# Designing a minibinder against a phosphoribosylanthranilate isomerase

A binding site built mostly from loops poses an awkward chemical problem. Hydrocarbon side chains lie among charges and exposed backbone groups, and a binder must cover the former without stranding the latter away from water. Here the target is N-(5'-phosphoribosyl)anthranilate isomerase from Flavobacteriales, an enzyme of tryptophan biosynthesis, and the binder is a helical protein of 84 residues. All structures and effects on binding are computational judgments from a predicted interface, not measurements.

Target sequence: MVIKVCGLNDINNINQLMNLNLDLMGLIFYNKSPRFFDLNFLPKSTKKYVGVFVNESIEVIKNKVRKYNLEYVQLHGDESKDFCEEISAFCKVIKAFRIDENFKMSETEIYSNHCKYYLFDTLTKSYGGSGEKFNWDVLLNYNHKKEFILSGGISLESTKEIVNIKKKLPKLIGIDINSKFEIIPGLKNTEKIKKFIKSIK

Starting binder: DKKEELREELKEELKKLLEELKEAAKELRKAYRSGDGDDEEFDRLERKYRRLNRQFEYIFEMFVDVAGEDDEDMEEFDDYLYLI

In silico complex, binder last:
């Protein structure tokens, strides 16, 4: 199971996380994000960096890929399949879809040849209630070949649900964690993440 | 009307809480980066941040109930809670 930790913007925090059994480290290059990454350099790393962008220009993305030696570009906006194809010429692409219970998995089909992985972000923006993630049952309708990462509101309390749904989802290859593992936006609680890694592996 | 007055009051409270959260986050990050701040001070700052965050979430839920999900001011506060 691939473990991705997203929303990192502190050098000391990144260095602590490098000692954990995780695979991908997400850097957010969307300046409206409270987790916006703006450091001039990164620690030397055996982990792979993922640059996360929202409707950004190819020129900016290419510059970030070069500057930070990004292994992946995660496109988390409304980017077209043609945009994904252009990025794929110089970096591996993760195409993110913000999904709800009514999301039609057929919407992903046009992206299949233009990205390495999908990412399904299950965190909903709007509802009258607690601000919780929805039921993951929509994922059981997924019958495509593209491997995907599950994201959105994942917490330490999600462990049992993840283990159970993984058995039913052979294309679920990874888990992405962010906000539920923070001290503050951009600064991860490393002990909480360490506990999560142990509970999943 | 009363609904619009409540909406504006909630909006102003959310702006105030957002400023307080940003300042509390700066204090916590500074304490984290120093590497060896007073552990009691760090815990105090973390508890302060968590209290403010819960209050922000509570007021935001009321704002959504009053203003509706399509409200023009939603993005400012929504981004704090739900943006990546």
């Amino acid at each position: 199971m691939v473990i991705k930790v997203c929303g990192l913007n502190d050098i000391n925090n990144i260095n602590q996380l490098m000692n954990l059994n995780l695979d991908l480290m997400g850097l957010i290059f969307y300046n409206k994000s409270p987790r916006f990454f703006d450091l001039n350099f990164l620690p030397k790393s055996t982990k792979k960096y993922v640059g996360v962008f929202v409707n950004e220009s190819i020129e900016v993305i290419k510059n970030k890929v070069r500057k930070y030696n990004l292994e992946y570009v995660q496109l988390h906006g409304d980017e077209s399949k043609d945009f994904c194809e252009e990025i794929s010429a110089f970096c591996k692409v993760i195409k993110a879809f913000r999904i709800d219970e009514n999301f039609k998995m057929s919407e992903t089909e046009i992206y299949s040849n233009h990205c390495k992985y999908y990412l399904f972000d299950t965190l909903t923006k709007s509802y009258g209630g607690s601000g919780e993630k929805f039921n993951w049952d929509v994922l059981l309708n997924y019958n495509h070949k593209k491997e995907f990462i599950l994201s959105g509101g994942i917490s330490l309390e999600s462990t049992k649900e993840i283990v159970n749904i993984k058995k039913k989802l052979p294309k679920l290859i990874g888990i992405d964690i962010n906000s539920k593992f923070e001290i503050i936006p951009g600064l991860k609680n490393t002990e909480k993440i360490k506990k999560f890694i142990k509970s999943i592996k | 009307d009363k609904k619009e007055e409540l909406r504006e009051e909630l909006k102003e409270e959310l702006k105030k809480l957002l400023e307080e959260l940003k300042e509390a986050a700066k204090e916590l990050r500074k304490a984290y980066r120093s590497g060896d701040g007073d552990d009691e001070e760090f815990d105090r700052l973390e508890r302060k941040y968590r209290r403010l965050n819960r209050q922000f979430e509570y007021i935001f839920e009321m704002f959504v109930d009053v203003a509706g999900e399509d409200d023009e001011d939603m993005e400012e506060f929504d981004d704090y809670l739900y943006l990546i």

The binder's first two helices flank target Ile183 and Ile184, and the first also reaches a polar patch around target Asp10. The third helix runs past target Leu123 and Lys125, and the tail ends at target Ile28 and His76. Each step mutates the best design so far.

## Step 1: Arg33Ala/Tyr49Lys

The Arg33Ala/Tyr49Lys change is predicted to hurt binding severely. Binder Arg33, in the first helix, forms a salt bridge with target Asp10, while Tyr49, in the second, rests on target Ile184. The mutant cannot be placed reliably on the target. Removing an ion pair while putting a charge beside hydrocarbon may be too much, although the two effects cannot be separated.

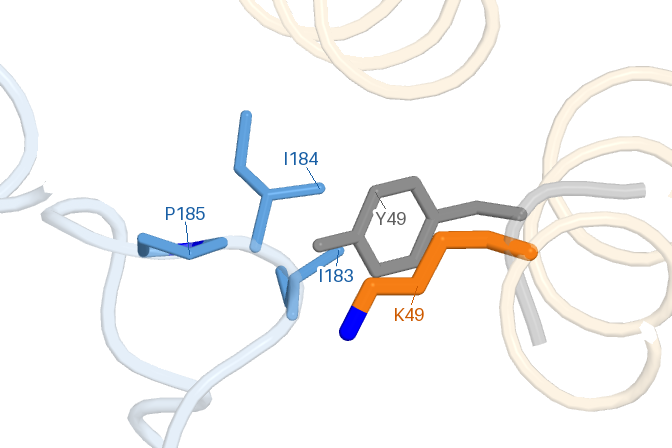
Tyr49Lys near target Ile183, Ile184 and Pro185, with the old side chain gray, the new one orange and target residues blue. Here and below, any dashes link polar atoms that lie close in one sampled model; a bond that most other predictions lack is treated as absent in the text.

## Step 2: Arg29Leu/Glu46Phe

Set against the best design so far, Arg29Leu/Glu46Phe is equivalent in predicted binding and is not adopted. Binder Arg29, in the first helix, pairs with target Asp10, hydrogen-bonds to Asn9 and the Pro185 backbone, and lies against Ile184. Leucine keeps only the Ile184 contact. In the second helix, Phe46 meets target Ile183 as glutamate did. Either the arginine's polar bonds are dispensable or added nonpolar surface offsets their loss.

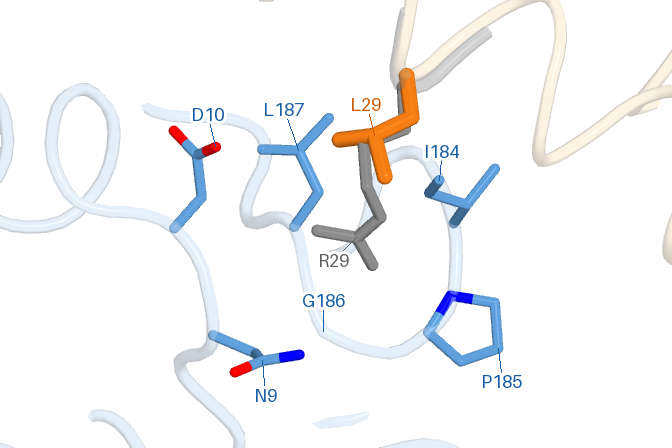
Arg29Leu near target Asn9, Asp10, Ile184 and Pro185.

## Step 3: Ala25Glu/Arg33Lys

The binder with Ala25Glu/Arg33Lys is expected to bind comparably and is set aside. In the first helix, Glu25 retains alanine's contact with target Ile184. Lys33 finds no lasting partner, and binder Arg29 also lets go of target Asp10. Since both salt bridges disappear at no evident net cost, these probably exposed ion pairs may contribute little.

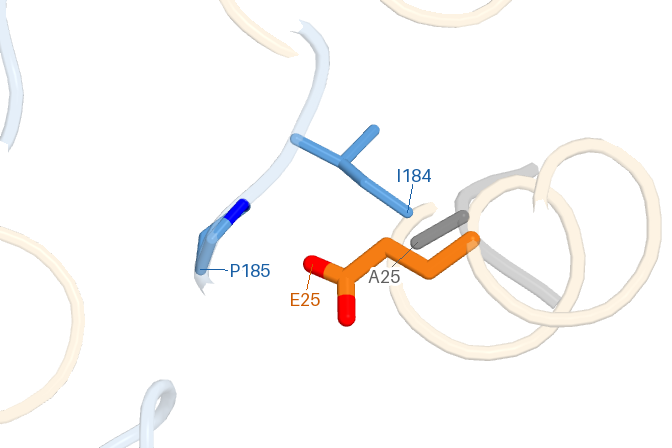
Ala25Glu beside target Ile184 and Pro185.

## Step 4: Glu46Met/Ile84Asn

The Glu46Met/Ile84Asn change greatly weakens predicted binding. Binder Met46 adds target Ile184 to the existing Ile183 contact. At the tail, Ile84 had nestled against target Ile28 and His76 and bonded through its backbone to Ser33; asparagine instead meets target Leu123 and Asn178. Binder Ala25 and Arg29 also leave target Ile184. A polar amide abandoning a largely nonpolar pocket is a plausible cause, though it is not tested alone.

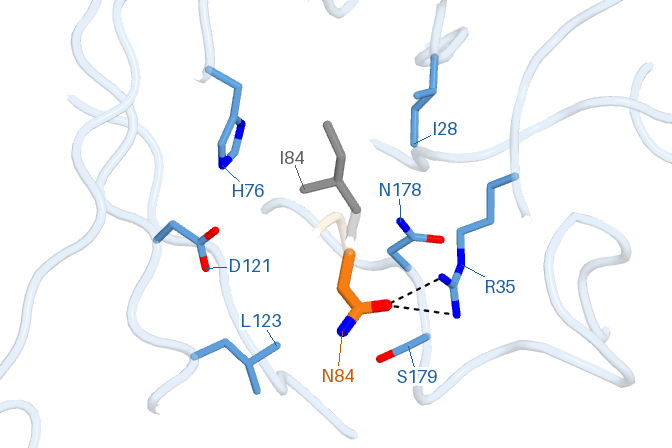
Ile84Asn among target Ile28, His76, Leu123 and Asn178.

## Step 5: Arg29Asn/Ile84Val

Compared with the best design so far, Arg29Asn/Ile84Val is predicted to be much weaker. No dependable binding geometry emerges. Asparagine is probably too short to span target Asn9, Asp10 and Ile184 as arginine does, and valine offers one carbon fewer to the pocket at target Ile28. Both ends of the interface may therefore loosen together.

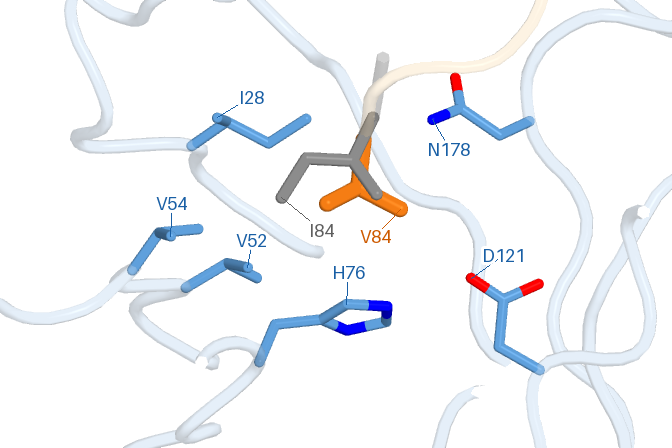
Ile84Val near target Ile28, Val52 and His76.

## Step 6: Ala25Leu/Tyr82Gln

The binder carrying Ala25Leu/Tyr82Gln is a weaker predicted binder. Leu25 reaches beyond target Ile184 to Pro34 and Pro185. In the third helix, Gln82 keeps tyrosine's contact with target Lys125 and gains a backbone bond to Arg35, but loses Leu123. The binder shifts, pulling its Arg29 off target Asn9, Asp10 and Ile184. Leucine's bulk or the missing ring could be responsible.

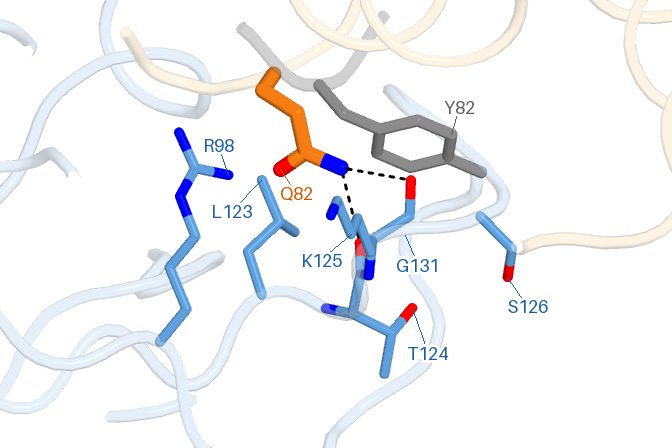
Tyr82Gln near target Leu123, Thr124 and Lys125.

## Step 7: Glu75Lys/Tyr82Phe

The Glu75Lys/Tyr82Phe change is neutral for predicted binding and is not kept. Reversing the charge at binder position 75, in the third helix, removes a salt bridge to target Lys32. Phe82 stays against target Lys125 while exchanging Leu123 for Tyr127. Neither that ion pair nor the tyrosine hydroxyl appears essential here.

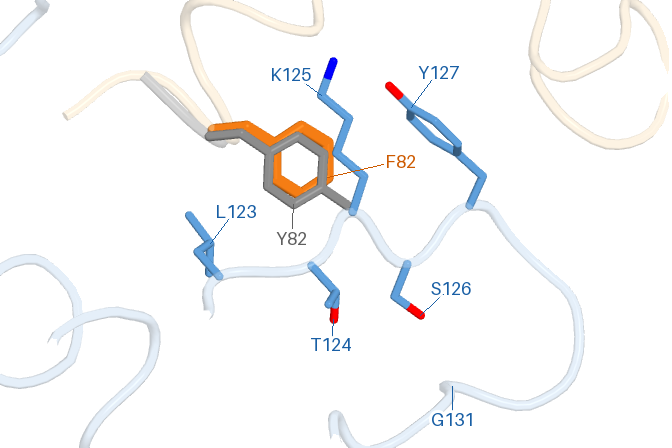
Tyr82Phe near target Leu123, Lys125 and Tyr127.

## Step 8: Phe42Val

Relative to the best design so far, Phe42Val is computed to bind more weakly. Binder Phe42, in the second helix, covers target Ile183, whereas valine makes no steady contact. Binder Tyr32 picks up Ile183 but loses its packing against target Asp10 and Asn12. This single mutation suggests that the ring both shields Ile183 and helps position its neighbors.

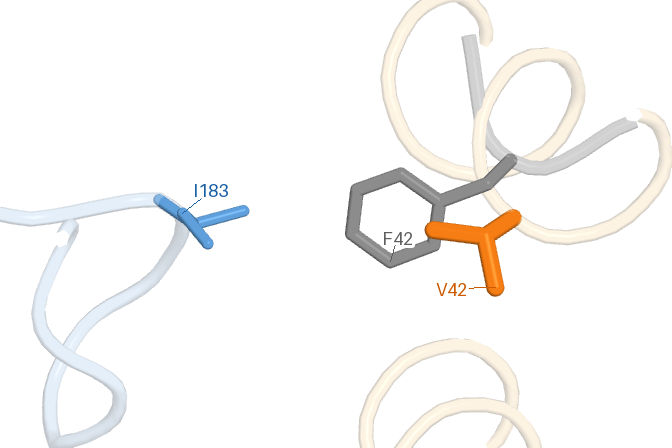
Phe42Val beside target Ile183.

## Step 9: Arg29Ser/Glu46Asp

With Arg29Ser/Glu46Asp, the binder is expected to hold less well. Ser29 gives up arginine's polar bonds and only grazes target Ile184 and Leu187, while Asp46 falls short of target Ile183. Binder Tyr32 again moves toward Ile183. The pair in step 2 preserved both isoleucine contacts, so lost reach is a reasonable explanation.

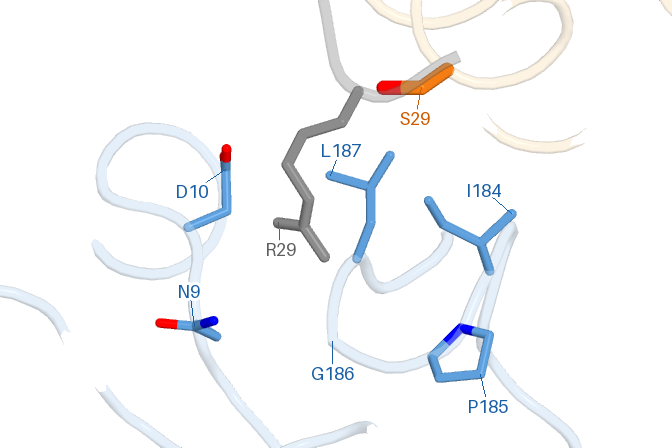
Arg29Ser near target Asp10, Ile184 and Leu187.

## Step 10: Arg29Lys/Glu69Leu

The Arg29Lys/Glu69Leu change is predicted to impair binding. Lys29 still reaches target Asn9 and Ile184, but loses the Asp10 salt bridge and the bond to Pro185. Leu69, in a binder loop, touches target Tyr127 as glutamate did. The whole binder moves, and its Leu83 leaves target Tyr30 and Lys32. That displacement may matter more than either local exchange.

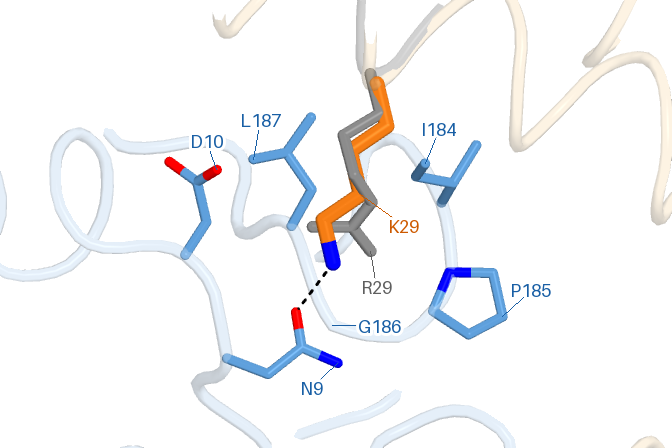
Arg29Lys near target Asn9, Asp10, Ile184 and Pro185.

## Step 11: Asp78Phe

Measured against the best design so far, Asp78Phe is stronger in predicted binding and is carried forward. Binder Asp78, in the third helix, formed a salt bridge with target Lys125. Phenylalanine instead spreads across target Leu123, Thr124 and Lys125, whose long hydrocarbon stem can support a ring. Binder Glu75 takes over the salt bridge, and the backbones of binder Tyr80 and Leu81 bond to target Arg35. These gains apparently outweigh two polar contacts lost from the first helix.

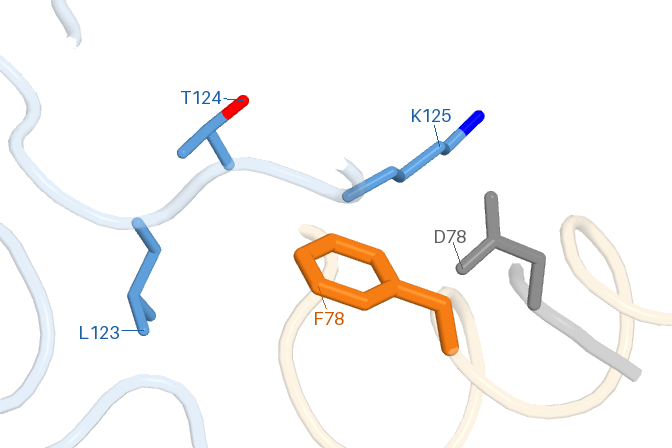
Asp78Phe against target Leu123, Thr124 and Lys125.

## Step 12: Tyr49Phe/Glu61Lys

The binder with Tyr49Phe/Glu61Lys has lower predicted affinity. Phe49 remains on target Ile184. Further along the second helix, Lys61 loses glutamate's faint contact with target Ser130, while binder Arg29 regains target Asp10. These small differences do not explain the decline.

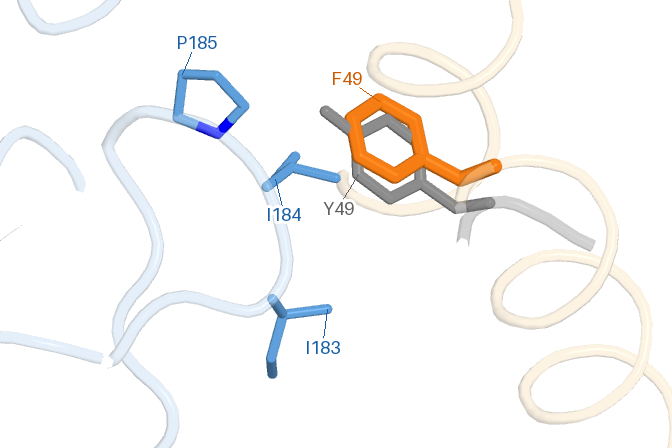
Tyr49Phe near target Ile183, Ile184 and Pro185.

## Step 13: Glu61Asp/Tyr82Gln

The Glu61Asp/Tyr82Gln change hurts modelled binding. Asp61 gains a hydrogen bond to target Ser130. Gln82 stays on target Leu123 but trades tyrosine's bond to the Ser130 backbone for one to Ser179, and binder Glu46 leaves target Ile183. Both designs with Gln82 fare worse, hinting that a ring suits this position, although each carries a second mutation.

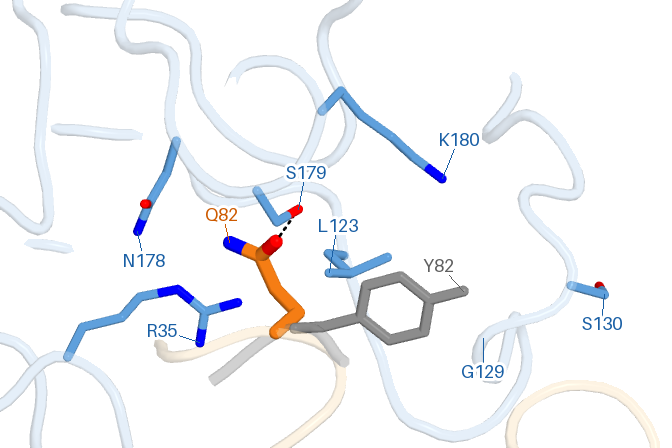
Tyr82Gln near target Leu123, Ser130 and Ser179.

## Step 14: Leu28Ile/Ile84Leu

Against the best design so far, Leu28Ile/Ile84Leu is predicted to be stronger, and both mutations are retained. In the first helix, binder Ile28 touches target Ile183 as well as Ile184. At the tail, Leu84 keeps target His76 and Ser33, adds packing against target Ile28 and Val52, and makes a backbone bond to Asn178. Both mutations merely move a side-chain branch, so better shape matching at either site is the likely benefit.

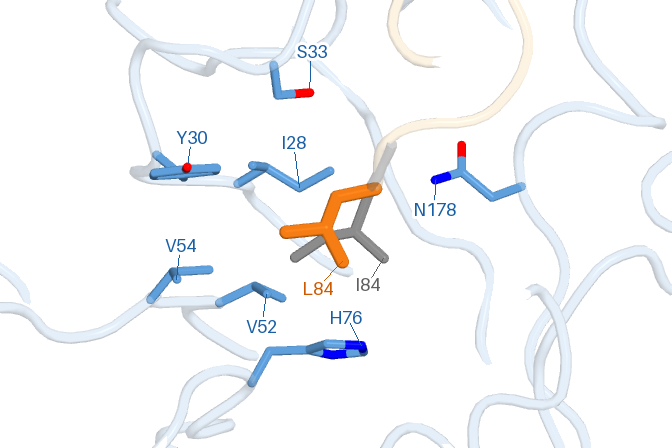
Ile84Leu among target Ile28, Val52, His76 and Asn178.

## Step 15: Phe78Tyr

The Phe78Tyr binder is expected to be weaker. Its ring keeps target Lys125 but loses Thr124, and binder Ile28 slips off target Ile183. The only chemical difference is a hydroxyl, which finds no hydrogen-bond partner on the target and may disturb how the ring sits.

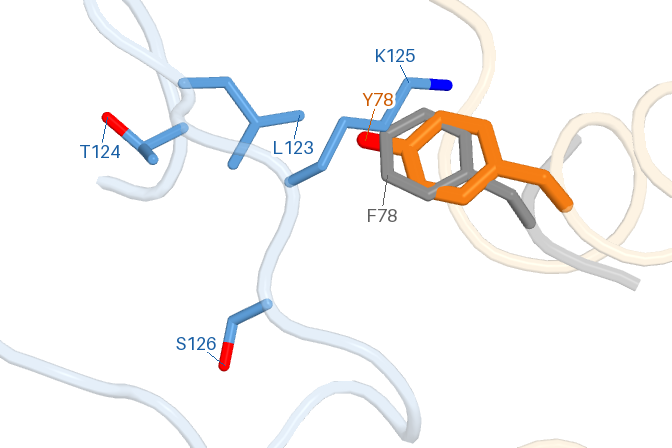
Phe78Tyr near target Thr124 and Lys125.

## Step 16: Tyr49Phe/Leu83Gly

The Tyr49Phe/Leu83Gly change helps predicted binding and is carried forward. Phe49 keeps target Ile184 but loses Ile183. In the tail, Gly83 surrenders leucine's packing against target Tyr30, Lys32 and Ser33, retaining only the backbone bond to Arg35. Lost contacts do not account for an improvement, though glycine's flexibility might let the tail settle with less strain. Tyr49Phe also appeared in step 12, with another partner and background, so its own contribution remains uncertain.

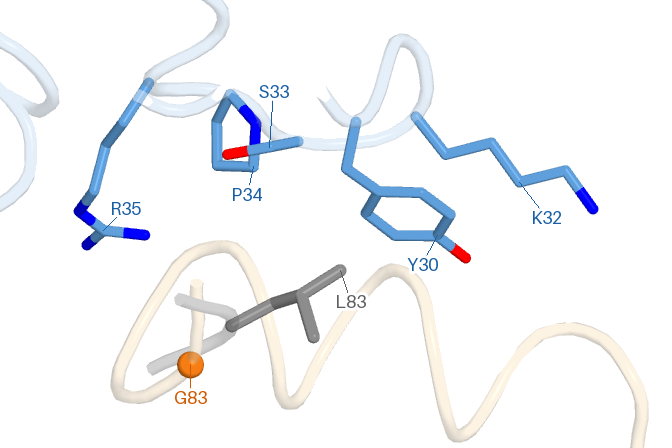
Leu83Gly near target Tyr30, Lys32, Ser33 and Arg35.

## Step 17: Glu9Lys/Gln55Glu

Beside the best design so far, Glu9Lys/Gln55Glu is equivalent in predicted binding and is not adopted. These binder positions, in the first and second helices, make no persistent target contact before or after mutation, which probably explains their tolerance of altered charge.

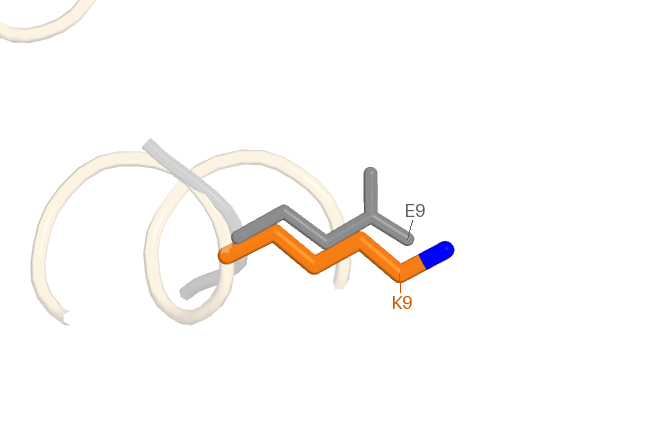
Glu9Lys, with no target residue close enough to be drawn.

## Step 18: Arg33Leu/Met74Leu

The binder with Arg33Leu/Met74Leu is predicted to bind less tightly. Leu33 replaces the salt bridge to target Asp10 with glancing contacts to Asp10 and Asn12, and binder Tyr32 loses a hydrogen bond to target Asn13. Leu74, in the third helix, only brushes target Lys125, as methionine did. Because Lys33 was tolerated without the bridge, the problem may be hydrocarbon facing a polar patch.

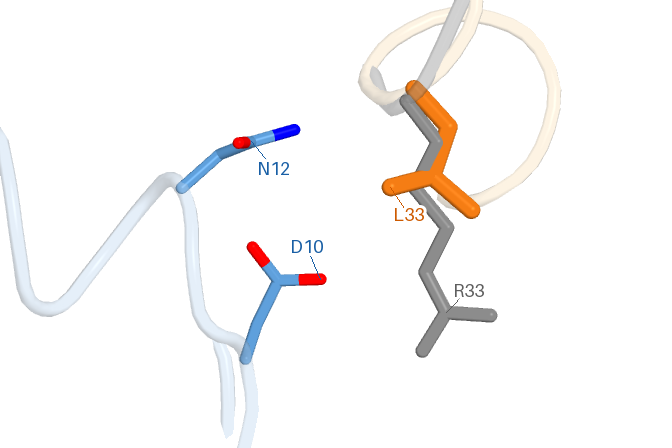
Arg33Leu near target Asp10 and Asn12.

## The resulting design

The best design overall comes from step 16 and carries Leu28Ile/Tyr49Phe/Asp78Phe/Leu83Gly/Ile84Leu. Its interface is modelled with confidence, and its predicted binding is far better than that of the starting design.

Final binder: DKKEELREELKEELKKLLEELKEAAKEIRKAYRSGDGDDEEFDRLERKFRRLNRQFEYIFEMFVDVAGEDDEDMEEFFDYLYGL

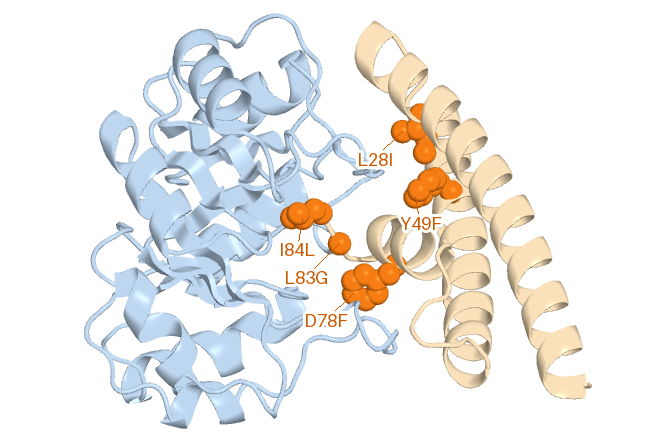
The final complex, with the target pale blue, the binder pale orange and side chains that differ from the start as orange spheres.

## What this target wants from a binder

The predictions favor nonpolar coverage of target Ile183 and Ile184, supplied by binder Ala25, Ile28 and Phe49 and the hydrocarbon stems of Arg29 and Glu46. Phe42 is preferable to valine, at least in the starting design. At the neighboring polar patch, the favored design keeps binder Tyr32 bonded to target Asn13 and Gln16, and a positive residue at position 33.

Along target Leu123 to Lys125, the clearest preference is for phenylalanine at binder position 78, over both aspartate and tyrosine. Less certainly, the predictions favor an aromatic ring at 82, glycine at 83 with backbone bonds to target Arg35 nearby, and leucine at 84 in the pocket of target Ile28, Val52 and His76.

Judging mostly from paired mutations, they disfavor short polar residues at binder positions 29 and 46, nonpolar residues at 33, lysine at 49, glutamine at 82, and smaller or polar residues at 84. Individual salt bridges often appear expendable, whereas well-fitted nonpolar surfaces seem harder to replace.